# A helical minibinder against a DUF952 protein from Litorimonas

The binder covered a patch where two short helices, a loop and the edge of a strand met on the target, a DUF952 domain-containing protein from Litorimonas. The starting design, a 72-residue minibinder, faced this surface with its second and third helices and the loop between them.

Target sequence: MSEIKIAYKILTQAEWGEFIQEMEFEGTELDFEDGFIHMSAEDQVQETLHTHFTGGGTLVIVKLSLERPELDIKWEESRNGEKFPHAYSKLTMDDVLSYRKLLPDRNGRYVFEVN

Starting binder: DFAEEFERLVDEIREYFEENKDELSEEEIERMKRRIQRLIKELDDYPDDEDVQIVFRRAVRLFNEVVRELRR

All structures and effects described here came from a structural model and remain predictions, plausible but untested. Each variant was built on, and compared with, the reference: the best design up to that point.

## Helix 3 and the target surface beneath it

V60L + N64D was predicted to weaken binding greatly. Binder Val60 had rested against the target's Met23, Met93 and Asp94, while Asn64 hydrogen-bonded to Asp94. The variant could not be placed reliably. Leucine may have crowded the site, or the new aspartate may have repelled Asp94.

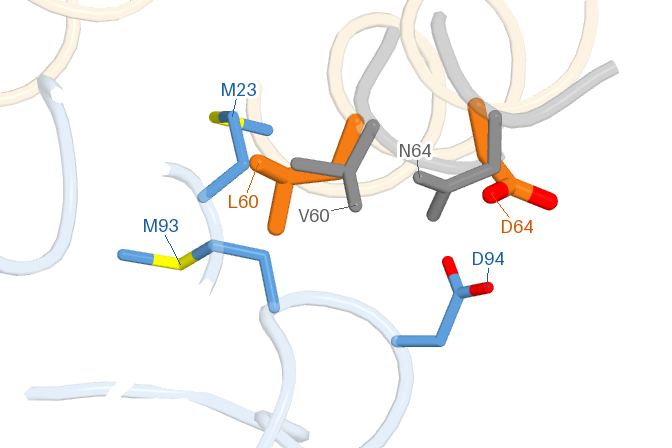
V60L + N64D near Met23, Met93 and Asp94, with old side chains gray, new ones orange and target residues blue. Only one of the repeated predictions is pictured each time, with dashes for its possible hydrogen bonds; the discussion ignores those that don't recur across predictions.

L43V + F56H also brought a large predicted loss. Binder Leu43 had only grazed the target's Tyr99, whereas Phe56 had lain against Trp16, Met93 and Tyr99. No trustworthy arrangement emerged, but a polar histidine among those largely nonpolar neighbors seemed the likelier cause.

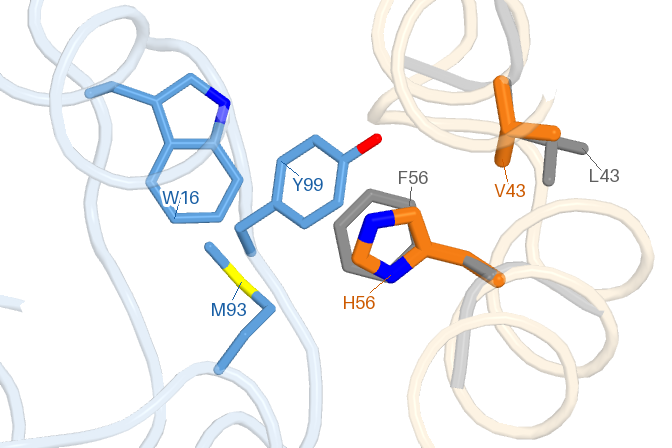
L43V + F56H, laid onto the earlier design's pose, with target Trp16, Met93 and Tyr99.

With F56L + N64L, predicted affinity was far lower. The binder gave up both its aromatic ring at 56 and the side chain that hydrogen-bonded to target Asp94. Its position became uncertain, and either substitution could have been responsible.

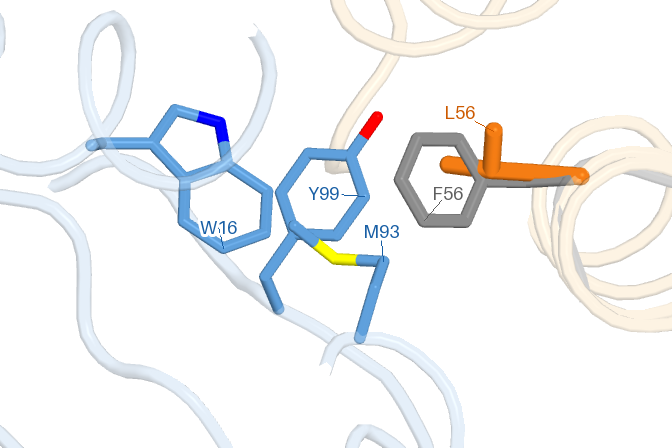
F56L, laid onto the earlier design's pose, with target Trp16, Met93 and Tyr99.

Q53D + F63Y was predicted to bind much more weakly. Binder Gln53 had touched the target's Ser98 and Tyr99 and hydrogen-bonded to the Tyr99 backbone, while Phe63 had covered Met23. Again the model found no convincing fit. Unlike glutamine, a charged aspartate cannot donate a hydrogen bond, which may have mattered at a strand edge.

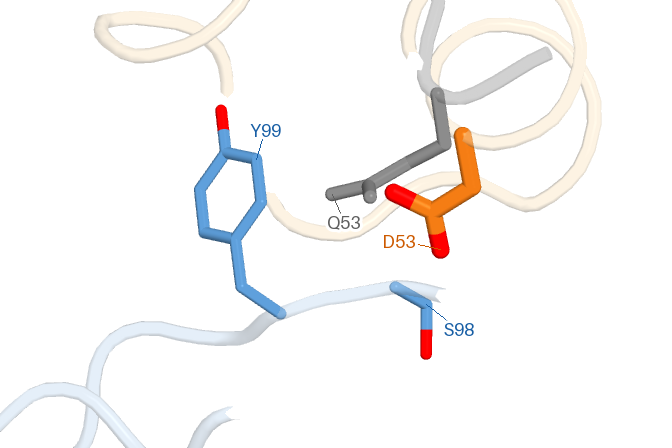
Q53D beside target Ser98 and Tyr99.

## Helix 2 and the connecting loop

Q37L + D44N produced a large predicted gain and became the reference. Binder Gln37 had hydrogen-bonded to the backbone of target Gln21; leucine instead lay across Ile20, Gln21 and Met23. Asn44 kept the aspartate's hydrogen bond to target Trp16 and its contact with Ile20, but traded a salt bridge to Lys101 for a hydrogen bond involving backbone. Binder Phe56 also reached Ile20, while Val60 left Asp94. Better burial of nonpolar surface could explain the gain, though neither substitution was tried alone.

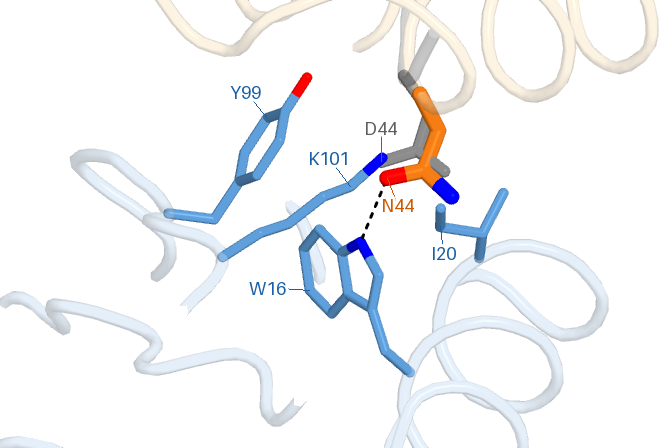
D44N among target Trp16, Ile20, Tyr99 and Lys101.

D48V + N64S was predicted to strengthen binding further and was carried forward. In the binder's loop, Asp48 had touched target Tyr99 and hydrogen-bonded to the Lys101 backbone; valine gave up that bond and nestled against both residues. Ser64 preserved the hydrogen bond to target Asp94, and binder Val60 regained its contact there. Valine probably suited the tyrosine ring and lysine's hydrocarbon stem, but serine could have contributed too.

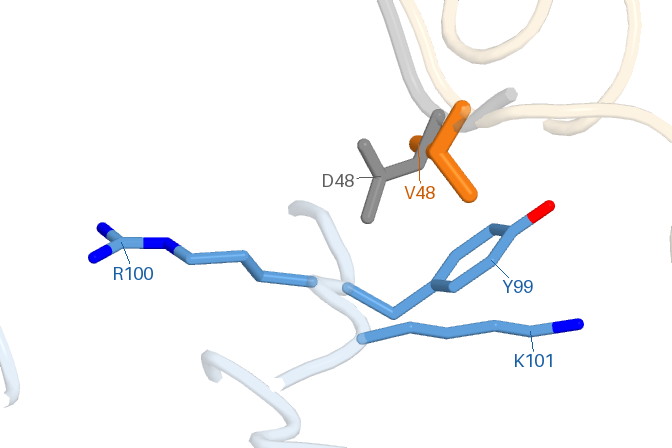
D48V with target Tyr99, Arg100 and Lys101.

## Along helix 3, from the strand to Met23

Predicted affinity fell steeply with R57L + F63P. Binder Arg57 had leaned on target Leu97, and Phe63 on Met23. The variant had no dependable docking position. Proline lacks the backbone NH that a helix needs, so it may have distorted helix 3 and masked any effect of the leucine.

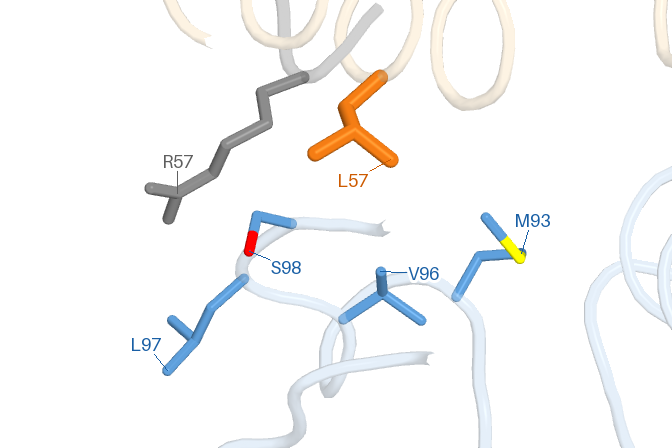
R57L near target Met93, Val96, Leu97 and Ser98.

V60M alone caused a large predicted loss. Valine had touched the target's Met23, Met93 and Asp94, but methionine touched only Met93, and binder Ile40 lost Met23 as well. The longer side chain apparently fitted poorly, consistent with the earlier variant carrying Leu60.

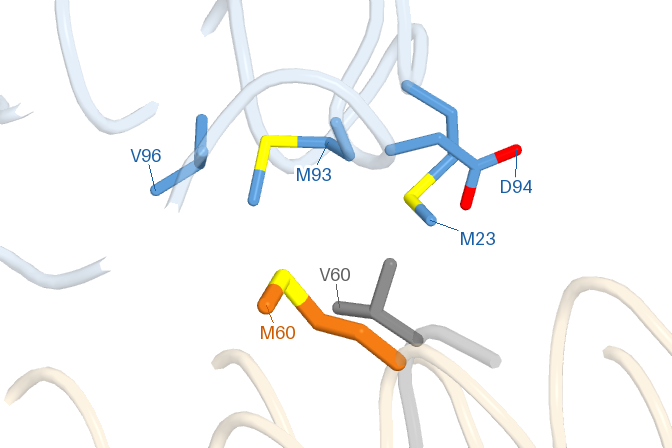
V60M with target Met23, Met93, Asp94 and Val96.

Q53K + F63Y was predicted to bind more weakly. Binder Lys53 merely brushed target Ser98 and Tyr99 and lost the backbone hydrogen bond, while Tyr63 still covered Met23. A salt bridge from binder Arg61 to target Asp94 also disappeared. The contacts pointed toward position 53, although tyrosine was never tested separately.

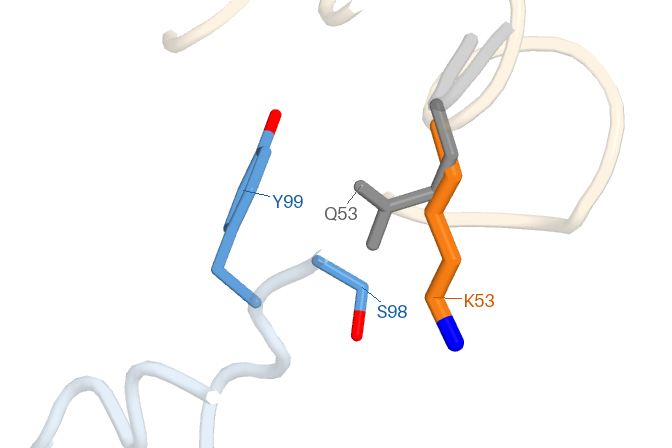
Q53K beside target Ser98 and Tyr99.

For Q53N, predicted affinity was higher, and this variant became the reference. The shorter amide kept the contact with target Ser98 and the hydrogen bond to the Tyr99 backbone, though it no longer lay against Tyr99. Binder Val48 gained a contact with target Arg100, suggesting that the loop had settled closer to the strand. The gain came despite the binder's Leu37 losing Gln21 and its Arg61 losing Asp94.

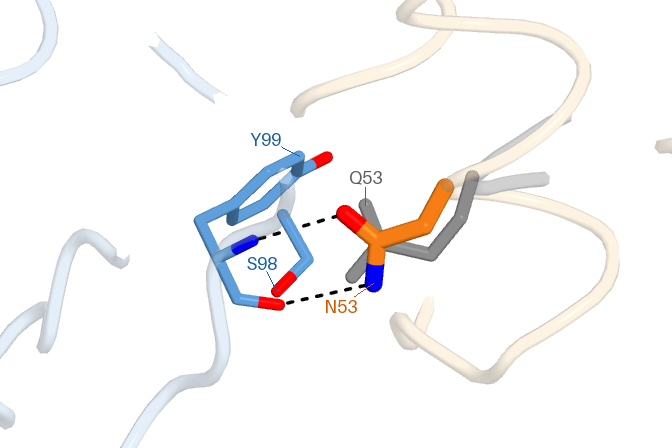
Q53N beside target Ser98 and Tyr99.

## The margins of the interface

R35E + V52I left predicted affinity essentially unchanged, and the reference stayed. Binder position 35 had no lasting target contact with either charge, and Ile52 only skimmed Tyr99, as valine had. New contacts from binder Lys41 and Asn44 to target Gln21 and Lys101, respectively, brought no evident benefit.

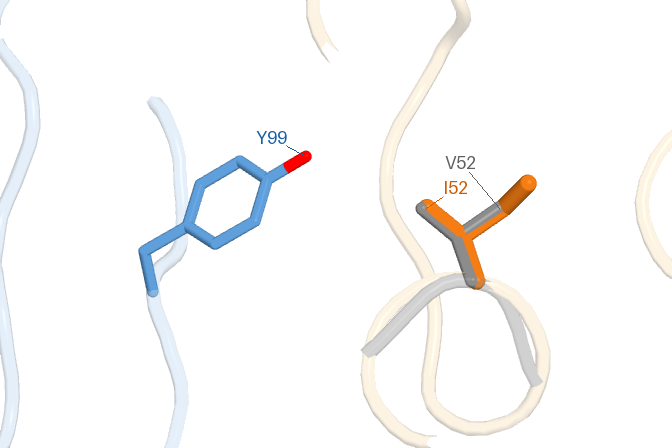
V52I near target Tyr99.

I13V + F63H likewise made little predicted difference. Binder position 13, in helix 1, stayed clear of the interface, and histidine took over phenylalanine's contact with target Met23. Binder Leu37 exchanged Met23 for Gln21.

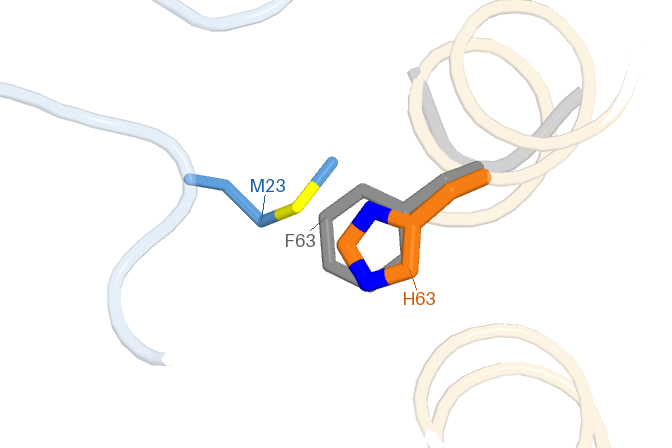
F63H against target Met23, in the variant that also carried I13V.

F63H by itself was predicted to bind about as tightly as the reference and was not adopted. The smaller, more polar ring still met target Met23, and binder Leu37 added Gln21. Position 63 thus seemed not to require phenylalanine.

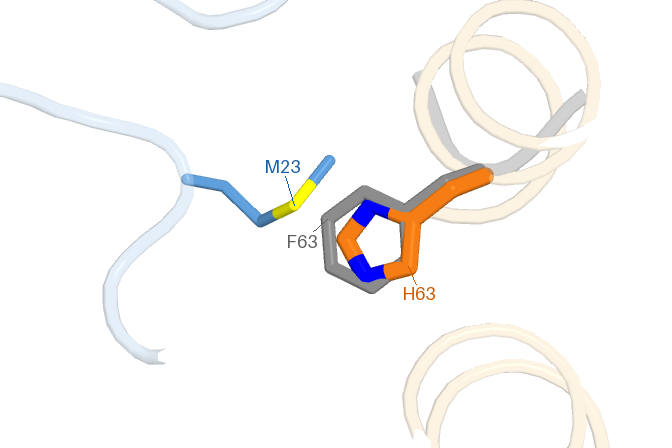
F63H against target Met23.

## The strand edge and the helix bearing Ile20

V48I + N53M was predicted to weaken binding. Binder Ile48 retained target Tyr99 but lost Arg100 and Lys101. Met53 touched Ser98 and Tyr99 without the backbone hydrogen bond. Binder Phe56 also lost Ile20, while Leu37 and Lys41 gained contacts with Gln21. The larger side chains may have held the binder away from the strand.

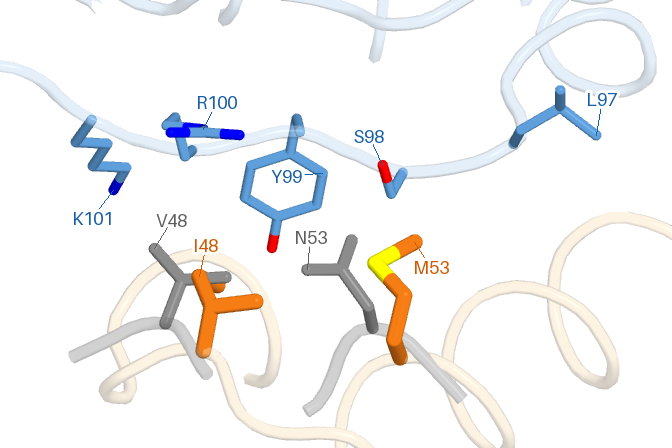
V48I + N53M along target Leu97, Ser98, Tyr99, Arg100 and Lys101.

K41M + L43M had no appreciable predicted effect and was set aside. Binder Met41 gave up lysine's hydrogen bond to target Gln21 and scarcely reached Ile20, while Met43 remained at the fringe of Tyr99. That hydrogen bond therefore appeared dispensable.

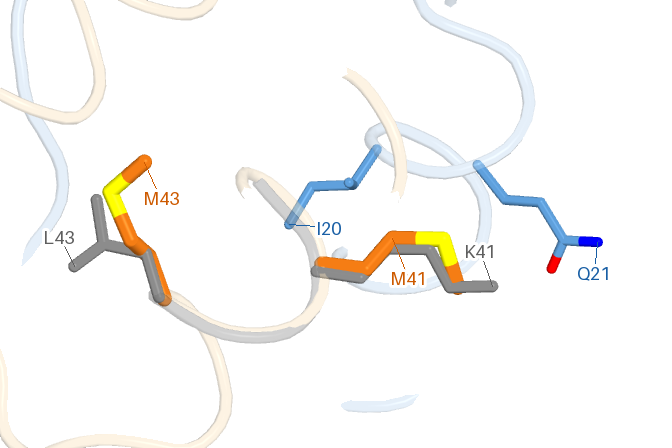
K41M + L43M with target Ile20 and Gln21.

With F56M, predicted affinity was lower. Phenylalanine had spanned the target's Trp16, Ile20, Met93 and Tyr99, whereas methionine reached only Tyr99, and binder Val48 lost Arg100. Hydrophobicity alone seemed insufficient; the broad ring probably filled space that a slender chain could not.

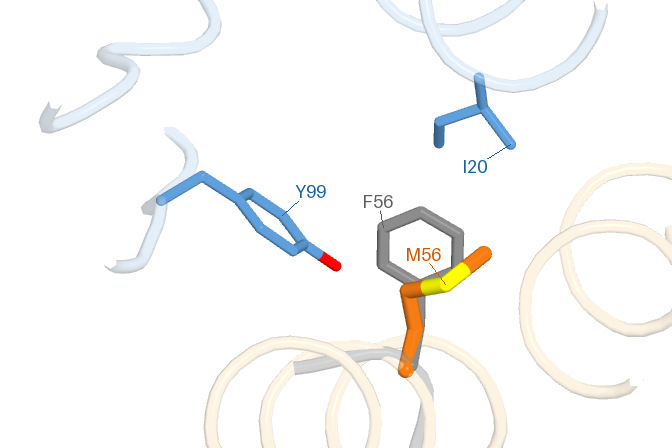
F56M with target Ile20 and Tyr99, the old binder laid onto the new pose.

K41L + S64K resulted in a predicted loss. Binder Leu41 swapped the hydrogen bond to target Gln21 for contact with Ile20, and Lys64 formed a salt bridge with Asp94 in place of serine's hydrogen bond. Binder Leu37 gained Gln21 and Ile40 gained Ile20, but Leu37 and Val60 both lost Met23, and Val48 lost Arg100. The new charge pair apparently did not compensate for the disturbed packing.

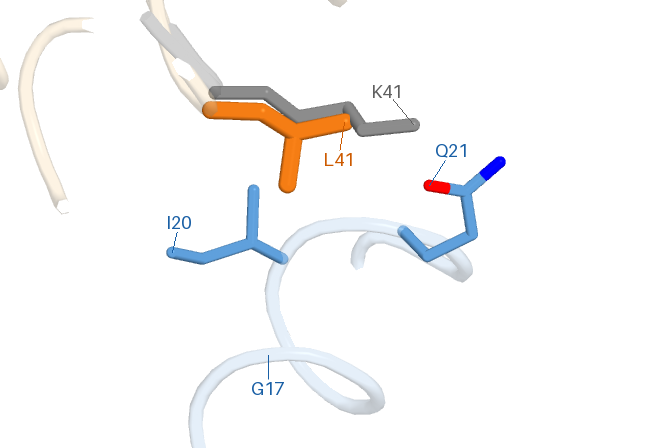
K41L near target Gly17, Ile20 and Gln21.

V48L + F56H was predicted to bind far more weakly. It replaced the binder's valine against target Tyr99, Arg100 and Lys101 along with its central phenylalanine, and the complex could not be modelled with confidence. This echoed the earlier His56 variant, though leucine may have added to the loss.

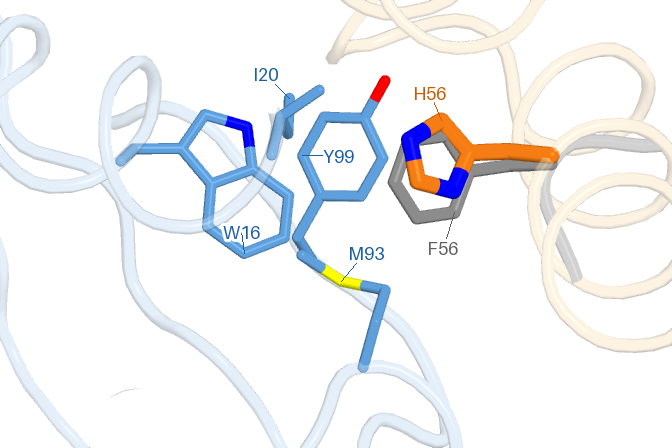
F56H, laid onto the earlier design's pose, with target Trp16, Ile20, Met93 and Tyr99.

## The whole interface

The best design carried Q37L + D44N + D48V + Q53N + N64S. Its interface was modelled with confidence, and its predicted affinity was far higher than that of the starting binder.

Final binder: DFAEEFERLVDEIREYFEENKDELSEEEIERMKRRILRLIKELNDYPVDEDVNIVFRRAVRLFSEVVRELRR

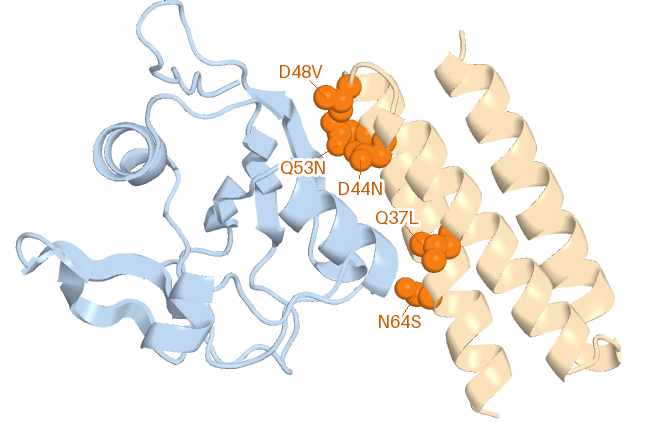
The final complex, with the target pale blue, the binder pale orange and side chains that differ from the start as orange spheres.

The predictions favored a nonpolar core with closely matched shapes: binder Phe56 across the target's Trp16, Ile20, Met93 and Tyr99, and compact Val60 between Met23 and Met93. They also favored binder Leu37 over target Ile20 and Met23, and Val48 against Tyr99 through Lys101, though each arrived with a partner substitution. Around this core they preferred small, neutral hydrogen-bonding side chains on the binder: Asn44 toward Trp16, Asn53 toward the Tyr99 backbone and Ser64 toward Asp94.

Binder positions 41 and 43 tolerated methionine, and 63 accepted histidine. The predictions argued against replacing Phe56, enlarging Val60 or Val48, losing the hydrogen-bonding amide at 53, putting proline in helix 3, or gaining a salt bridge at the expense of nonpolar contact.